The target is a bacterial isopentenyl-diphosphate delta-isomerase.

Target sequence: MIDERERVILVTETDTEIGDAPKLEAHRTGALHRAFSVFLLDCDGRVLLQRRATGKYHSPGLWSNTCCGHPRPGERTNDAARRRLREEMGIDCELSHASSFVYRADLEGELVEHELDHVFVGLTSDLPLHDSAEVSECRWIEVDELREWLRREPMAFTAWFALAFEEAAKHDAFSAA

Starting minibinder sequence: MTEEERIQRADVRLQRYLIFLVRNNKKVFPQVVKVLRKRAKRRPAAKRAIEETIKILEEIVNQ

In silico complex, binder last:
């Protein structure tokens, strides 16, 4: 499930790099590490969501933003976000940095997600060609409908989704009004 | 709120988002203009606002 060889970048809350660690170790200890979340809109202003595959390390089968992940040591965060978007969703597009936030949550299996999460947004006309090992389902959803779904069924979404979505929503397309 | 008002709000939100994208990265300008022109054809009522948005984007990229 988790790739034991994968490493993440350890950071301060101001995004100063202080080292790196195996991904599993960082999640066991709750060490703050750099991450990204991607939200894509289409030409009609709908948001692209993914449903995590059942084999994912944590949060299997839950709905999430278009793509998320971690830069590798030495990798710029924008480049990592574009790489994972290609790998998971089969989409390549320009991404814009919208904001960042620190997030901490206890996860299944005595793990902790503690991330400085960089939110990227973009625009695509492509249909996703998702990797079924990573993503079980994709869905385009109108922003107001997504807000209502999240309100009605918050447990259908990953623990970080609401926070990442609100950070993306600082840009008008995601705003309530 | 009427259905027309809801549609107009969604159009305004999308146009503002597209302006943000171009301000953040001018390389997306051709794609954004293509999207806006496609919307103007589908939504004649938004055409004037969309043309104004394209002019704003042109100013941003031509500074």
């Amino acid at each position: 499930m988790i790739d034991e060889r994968e490493r993440v970048i350890l950071v301060t809350e101001t995004d100063t790099e202080i080292g790196d660690a195996p991904k599993l170790e960082a999640h066991r200890t709750g060490a703050l590490h750099r991450a990204f979340s991607v939200f894509l809109l289409d030409c009609d202003g709908r948001v692209l969501l993914q449903r995590r595959a059942t084999g994912k390390y944590h949060s299997p089968g839950l709905w999430s933003n278009t793509c998320c992940g971690h830069p590798r040591p030495g990798e710029r965060t924008n480049d990592a976000a574009r790489r994972r978007l290609r790998e998971e969703m089969g989409i390549d597009c320009e991404l814009s940095h919208a904001s960042s936030f620190v997030y901490r949550a206890d996860l299944e299996g005595e793990l902790v997600e503690h991330e400085l999460d960089h939110v990227f947004v973009g625009l695509t006309s492509d249909l996703p060609l998702h990797d079924s090992a990573e993503v079980s389902e994709c869905r385009w959803i109108e922003v107001d409908e997504l807000r209502e779904w999240l309100r009605r069924e918050p447990m259908a979404f990953t623990a970080w989704f609401a926070l990442a979505f609100e950070e993306a929503a600082k840009h008008d397309a995601f705003s309530a009004a | 709120m009427t259905e027309e008002e809801r549609i107009q709000r969604a159009d305004v939100r999308l146009q503002r988002y597209l302006i943000f994208l171009v301000r953040n990265n001018k390389k997306v300008f051709p794609q954004v203009v293509k999207v806006l022109r496609k919307r103007a054809k589908r939504r004649p009522a938004a055409k004037r606002a969309i043309e104004e948005t394209i002019k704003i984007l042109e100013e941003i990229v031509n500074q």

All structures here are predicted, and every change in binding comes from a computational model's assessment of those interfaces rather than from measurement.

## Variant 1: R16Y+N24Q

R16Y+N24Q is a far poorer predicted binder than the starting design. In the start, binder R16 forms a salt bridge with target D172, and binder N24, also on helix 1, hydrogen-bonds to target S96. The variant cannot be placed reliably on the target, so the effect on either contact is unknown.

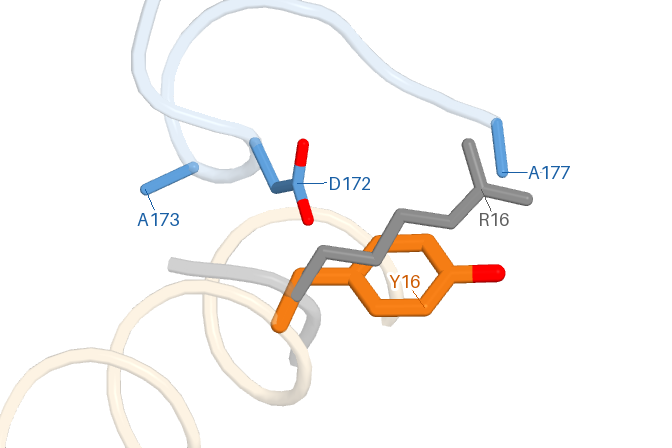
R16Y is shown near target D172, A173 and A177, with the old side chain gray, the new one orange and target residues blue. Here and below, any dashes link polar atoms that lie close in one sampled model; a bond that most other predictions lack is treated as absent in the text.

## Variant 2: F20E

With F20E, predicted affinity decreases sharply from the start. Binder F20 rests against target V121 and H171. No dependable binding mode emerges for the glutamate, but a likely problem is that it puts a charge where an aromatic ring covered partly nonpolar surface.

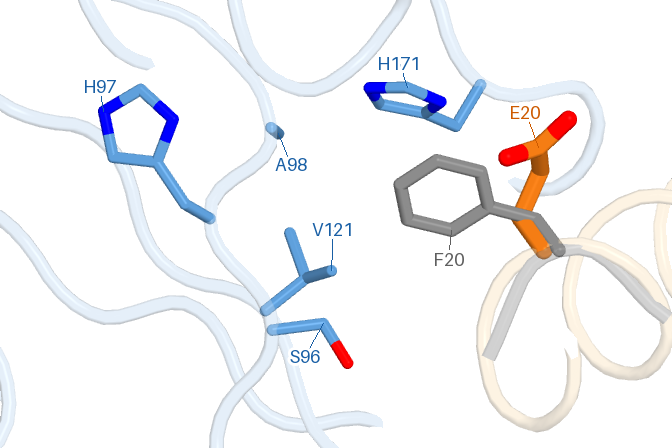
F20E is overlaid on the earlier design's pose, near target A98, V121 and H171.

## Variant 3: A10K+Y17L

A10K+Y17L is expected to be a much stronger binder and becomes the best design so far. On helix 1, A10 has no stable partner, whereas K10 forms a salt bridge with target E142. Binder L17 keeps the tyrosine's packing against target L41 and A173, but gives up V121, F174 and a hydrogen bond to the G122 backbone.

Nearby, binder L14 gains contact with target C43, binder F20 reaches target A98, and the binder L21 backbone hydrogen-bonds to target S96. The binder's R16 salt bridge and N24 hydrogen bond disappear, so neither seems essential. The new charge pair, better seating around a smaller side chain, or both could explain the gain.

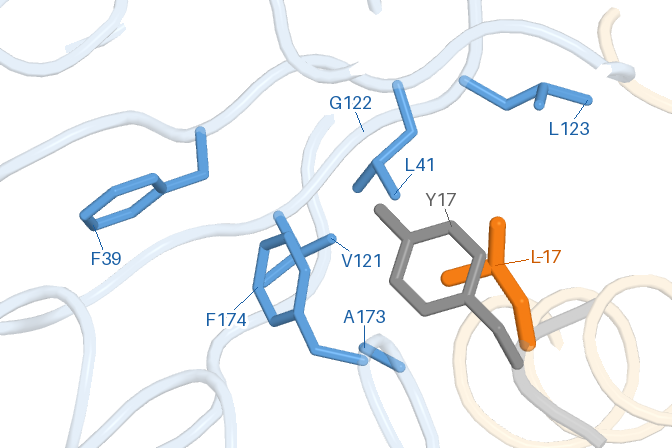
Y17L is shown among target L41, V121, G122, L123, A173 and F174.

## Variant 4: N25Y+K27Y

Adding N25Y+K27Y is expected to hurt severely. In the best design so far, loop residue N25 hydrogen-bonds to the target L95 backbone and touches S96, while binder K27 lies against target E94. Two aromatic rings may crowd this turn, although the modelled complex is too uncertain to show it.

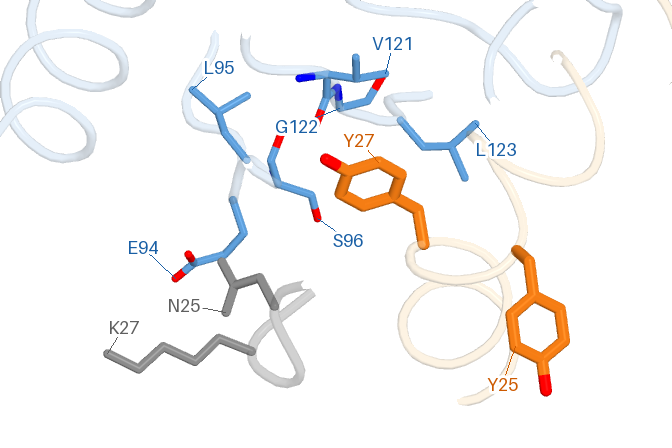
N25Y+K27Y is overlaid on the earlier design's pose, beside target E94, L95 and S96.

## Variant 5: R16E+K27Y

R16E+K27Y is a much poorer predicted binder than the best design so far. Binder R16 touches target D172, but E16 finds no lasting partner. Binder Y27 retains the lysine's contact with target E94. Both swaps remove positive charge beside acidic residues, and E16 may also repel D172, so electrostatics is a plausible shared cause.

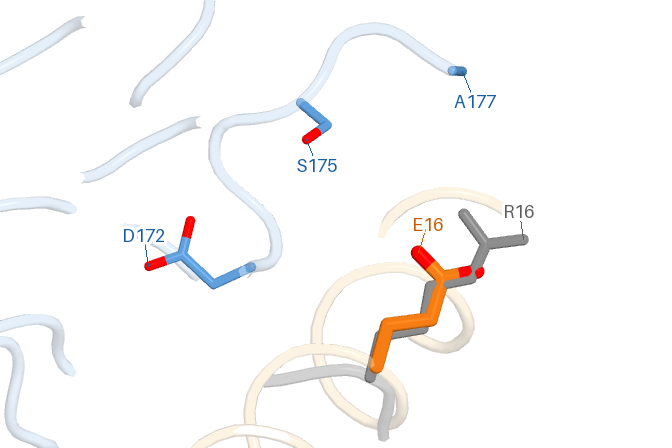
R16E is shown with target D172, S175 and A177.

## Variant 6: R16F+F20V

Predicted affinity decreases greatly with R16F+F20V. Beforehand, binder R16 contacts target D172, and binder F20 covers target A98 and H171. Valine may be too short to replace that ring, but the variant has no trustworthy docked structure, and neither swap is tested alone.

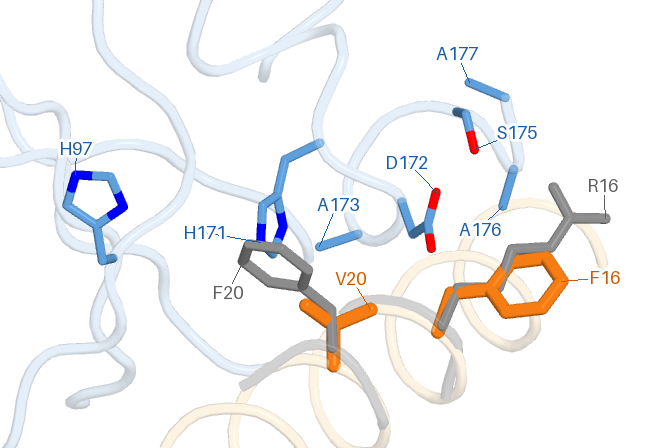
R16F+F20V is shown near target H97, H171, D172 and A173.

## Variant 7: L14W

L14W leaves predicted affinity about the same and is not carried forward. The tryptophan keeps the leucine's contact with target C43 and extends to G45 and L123. Elsewhere, binder N24 gains a hydrogen bond to the target H97 backbone, but binder R42 approaches target R46. Repulsion between these arginines may offset the added contacts.

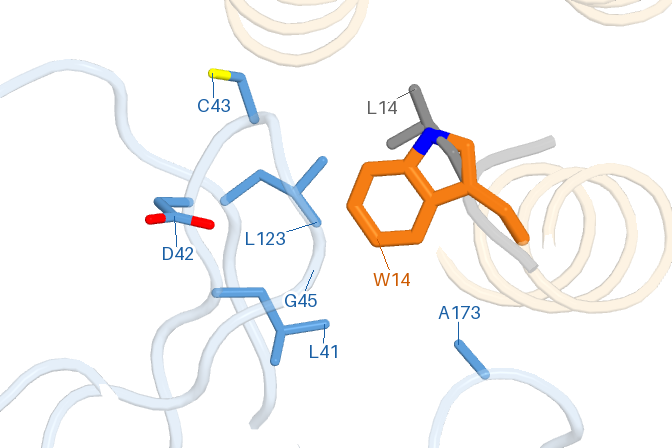
L14W is shown beside target C43, G45 and L123.

## Variant 8: V28M+E59K

V28M+E59K is expected to be a weaker binder than the best design so far. On helix 2, M28 touches target L95 as well as the valine's partner, E94. Binder V32 gains contact with target L123, while binder V35 loses target S125. Position 59, on helix 3, stays off the interface. These mixed changes do not clearly explain the decrease.

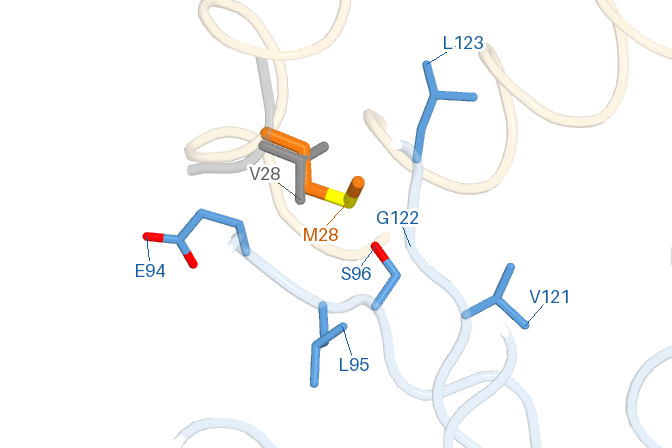
V28M is shown near target E94, L95 and L123.

## Variant 9: L21Y+N25I

L21Y+N25I is expected to hurt greatly. Binder L21 fits against target S96, V121 and G122, and binder N25 hydrogen-bonds to the target L95 backbone. Tyrosine may be too large for that space, and an isoleucine side chain cannot form hydrogen bonds. Neither explanation can be checked, because the variant's placement is uncertain.

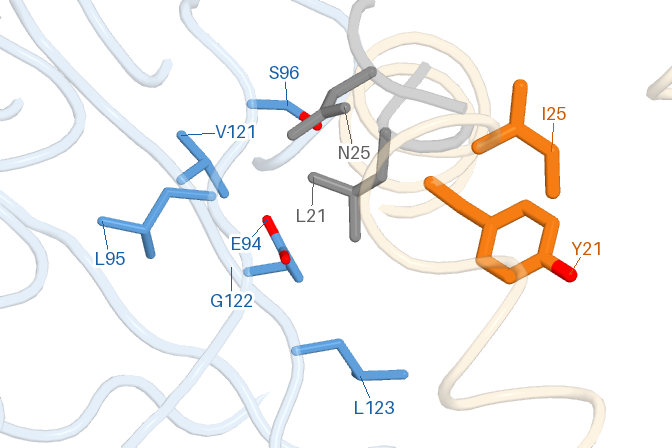
L21Y+N25I is overlaid on the earlier design's pose, with target L95, S96, V121 and G122.

## Variant 10: V12I

Predicted affinity is essentially unchanged by V12I, and the swap is not kept. Neither side chain at binder position 12 consistently meets the target, which fits a neutral result. Binder K27 loses its contact with target E94 at no evident cost.

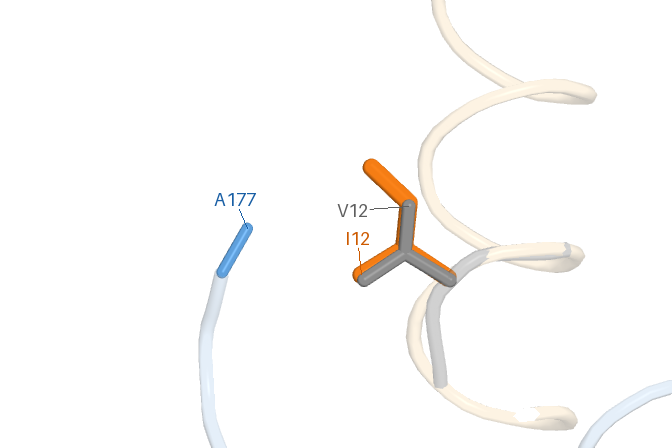
V12I is shown with target A177.

## Variant 11: L18A

L18A is a better predicted binder, and the swap joins A10K+Y17L in the best design so far. Binder L18 presses against target L123, whereas alanine only grazes it. Binder L14 and L17 now both reach L123, and binder R16 touches target A177. Trimming one side chain appears to let its neighbours settle onto the same hydrophobic patch.

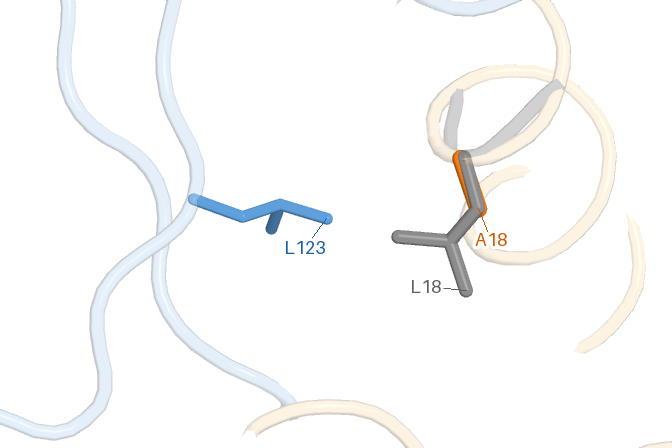
L18A is shown beside target L123.

## Variant 12: R9D

R9D is expected neither to help nor to hurt, and is set aside. Binder R9 only brushes target A176. The aspartate contacts target A177, which binder R16 no longer reaches. Tolerance of a charge reversal suggests that position 9 is peripheral.

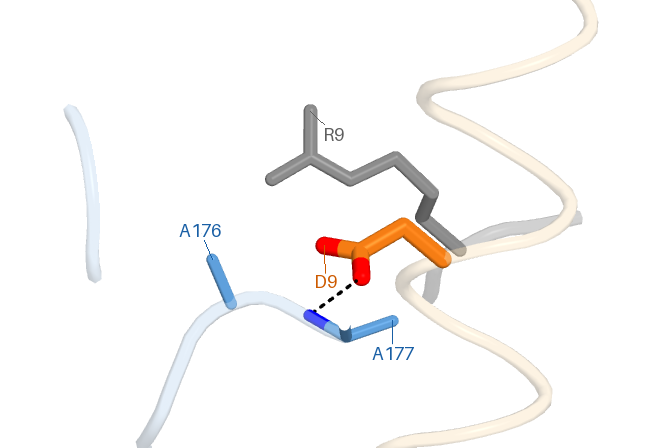
R9D is shown near target A176 and A177.

## Variant 13: I7Q+K38L

Predicted affinity increases with I7Q+K38L, and both swaps enter the best design so far. Binder position 7 has no persistent target contact before or after, and position 38, on helix 2, lies against target C43 as either lysine or leucine. Leucine may suit the nonpolar cysteine better, and glutamine may suit an exposed site, but the contacts do not reveal the source of the gain.

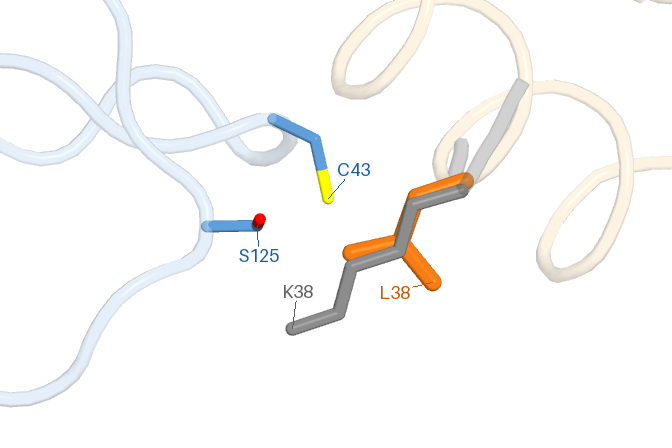
K38L is shown with target C43 and S125.

## Variant 14: R13Y+A18S

R13Y+A18S is a comparable predicted binder and is not retained. Binder R13 forms a salt bridge with target D144 and a hydrogen bond to the S175 backbone. Tyrosine instead nestles against target L41, G45, A173 and F174 and hydrogen-bonds to the A173 backbone, so packing may compensate for the lost charge pair. Binder S18, like alanine, hardly reaches target L123.

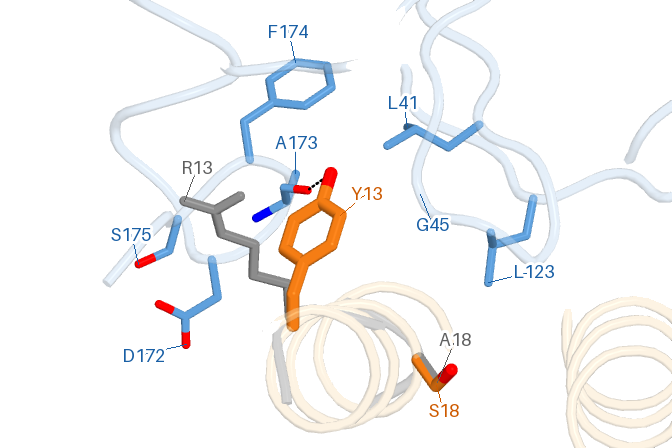
R13Y+A18S is shown among target L41, G45, L123, A173 and F174.

## Variant 15: L14F+R16T

With L14F+R16T, predicted affinity holds about level, and the best design so far stands. Binder F14 adds target D42 and G45 to the leucine's contacts, while position 16 remains marginal to target D172. Binder L17 loses target L123, and binder R39 trades its salt bridge with target D44 for a hydrogen bond to the C43 backbone. The gains and losses may cancel.

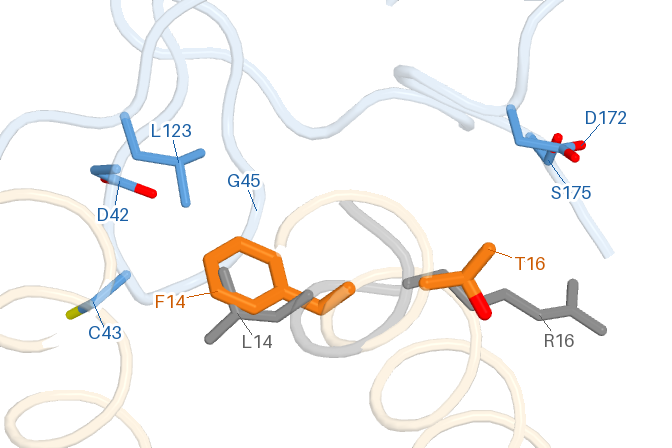
L14F+R16T is shown near target D42, C43, G45, L123 and D172.

## Variant 16: R13N+V28K

R13N+V28K is expected to be a much weaker binder. Binder N13 keeps the hydrogen bond to the target S175 backbone and touches A173, but loses the D144 salt bridge. Binder K28 hydrogen-bonds to the target E94 backbone and gives up the valine's packing against L95. Binder L21 and N25 also stop packing against target S96.

Asparagine may lack the broad surface that lets tyrosine stand in for R13, and lysine may unsettle the region around the binder's loop. Either swap could be responsible.

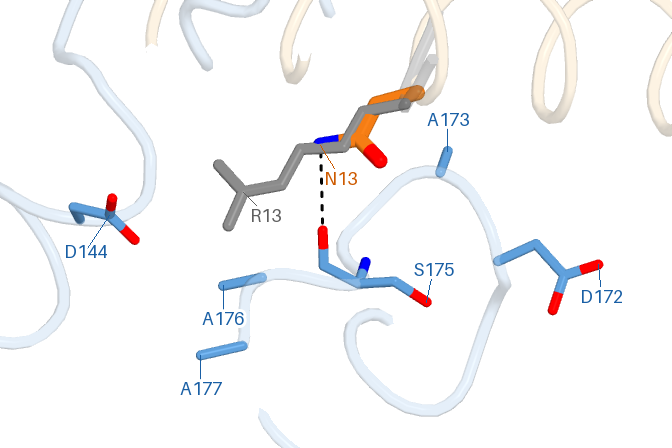
R13N is shown with target D144, A173 and S175.

## Variant 17: R9K+L17K

R9K+L17K is a far poorer predicted binder. Binder position 9 loses only a glancing contact with target A177. Binder L17 sits among target L41, L123 and A173, while K17 meets L41, A173 and F174 without a salt bridge. Burying an unpaired charge is the likelier cause, given the tolerance of R9D, although L17K is not tested alone.

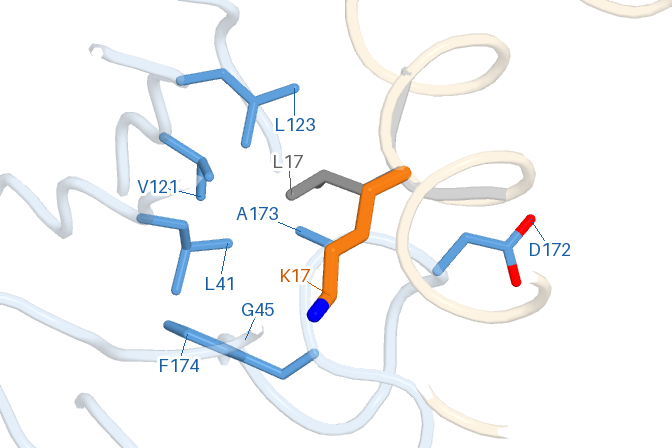
L17K is shown among target L41, L123, A173 and F174.

## Variant 18: R9E+K10R

R9E+K10R makes no appreciable difference to predicted affinity and is not adopted. Binder E9 has no regular target partner, and R10 preserves the lysine's salt bridge with target E142. Either basic side chain appears to serve at position 10.

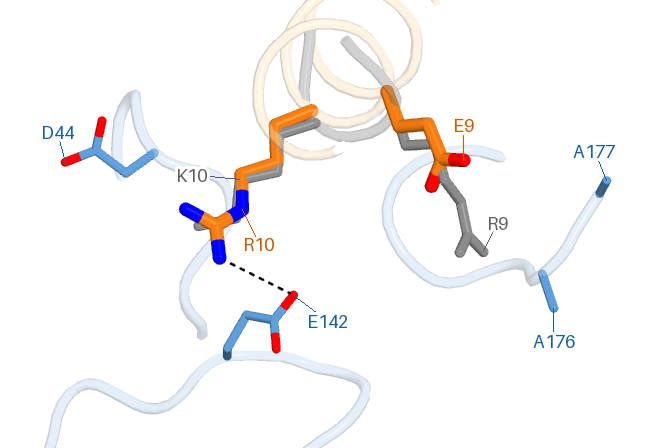
R9E+K10R is shown near target D44, E142, A176 and A177.

## Variant 19: V28T+R39Y

V28T+R39Y is expected to bind about as well as the best design so far and is not kept. Threonine, similar in shape to valine, preserves the contacts with target E94 and L95. Binder Y39 still touches target C43 but loses the D44 salt bridge, and binder V35 and L38 lose contact with C43. The contacts do not explain why these losses cost so little.

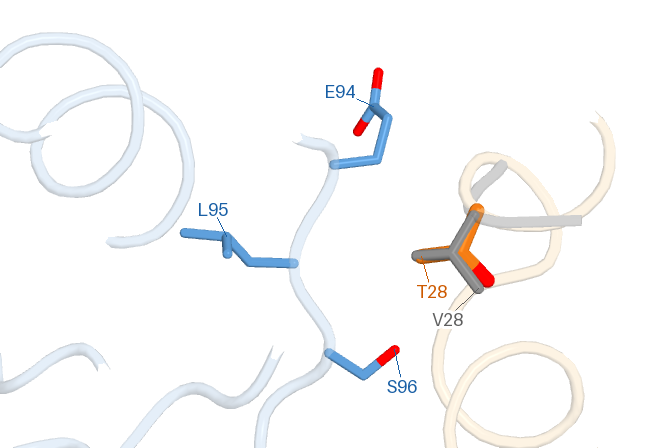
V28T is shown beside target E94, L95 and S96.

## The final design

The best design overall is variant 13, which carries I7Q+A10K+Y17L+L18A+K38L. It is a far better predicted binder than the start, and its interface is modelled with confidence.

Final sequence: MTEEERQQRKDVRLQRLAIFLVRNNKKVFPQVVKVLRLRAKRRPAAKRAIEETIKILEEIVNQ

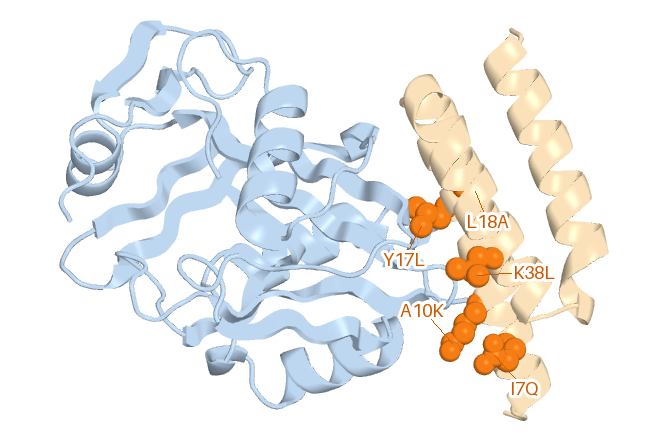
The final complex is shown with the target pale blue, the binder pale orange and the side chains that differ from the start as orange spheres.

## What the predictions favor

The predictions favor a nonpolar face on binder helix 1. L14 and L17 cover the patch formed by target L41, C43, L123 and A173, while binder F20 meets target A98 and H171, and binder L21 lies along target V121 to L123. Extra bulk is not rewarded: aromatic residues at position 14 bring no net gain, and alanine is preferred to leucine at 18.

Around this core, the favored design pairs binder R6 and K10 with target E142, binder R13 with target D144, and binder R39 and R42 with target D44. Arginine also serves at 10, and tyrosine is tolerated at 13 and 39 in the pairs tested. Binder N25 ties the loop to the target L95 backbone. Helix 2 contributes a compact valine or threonine at 28 and nonpolar side chains at 32, 35 and 38, facing target L123 and C43. Binder positions 9 and 12 appear permissive.

The predictions argue against charge in the core, directly at binder position 20 and probably at 17. On the less certain evidence of paired swaps, they also disfavor valine at 20, bulky replacements at 21 and 25, tyrosine at 27, long side chains at 28, asparagine at 13, and acidic or aromatic residues at 16.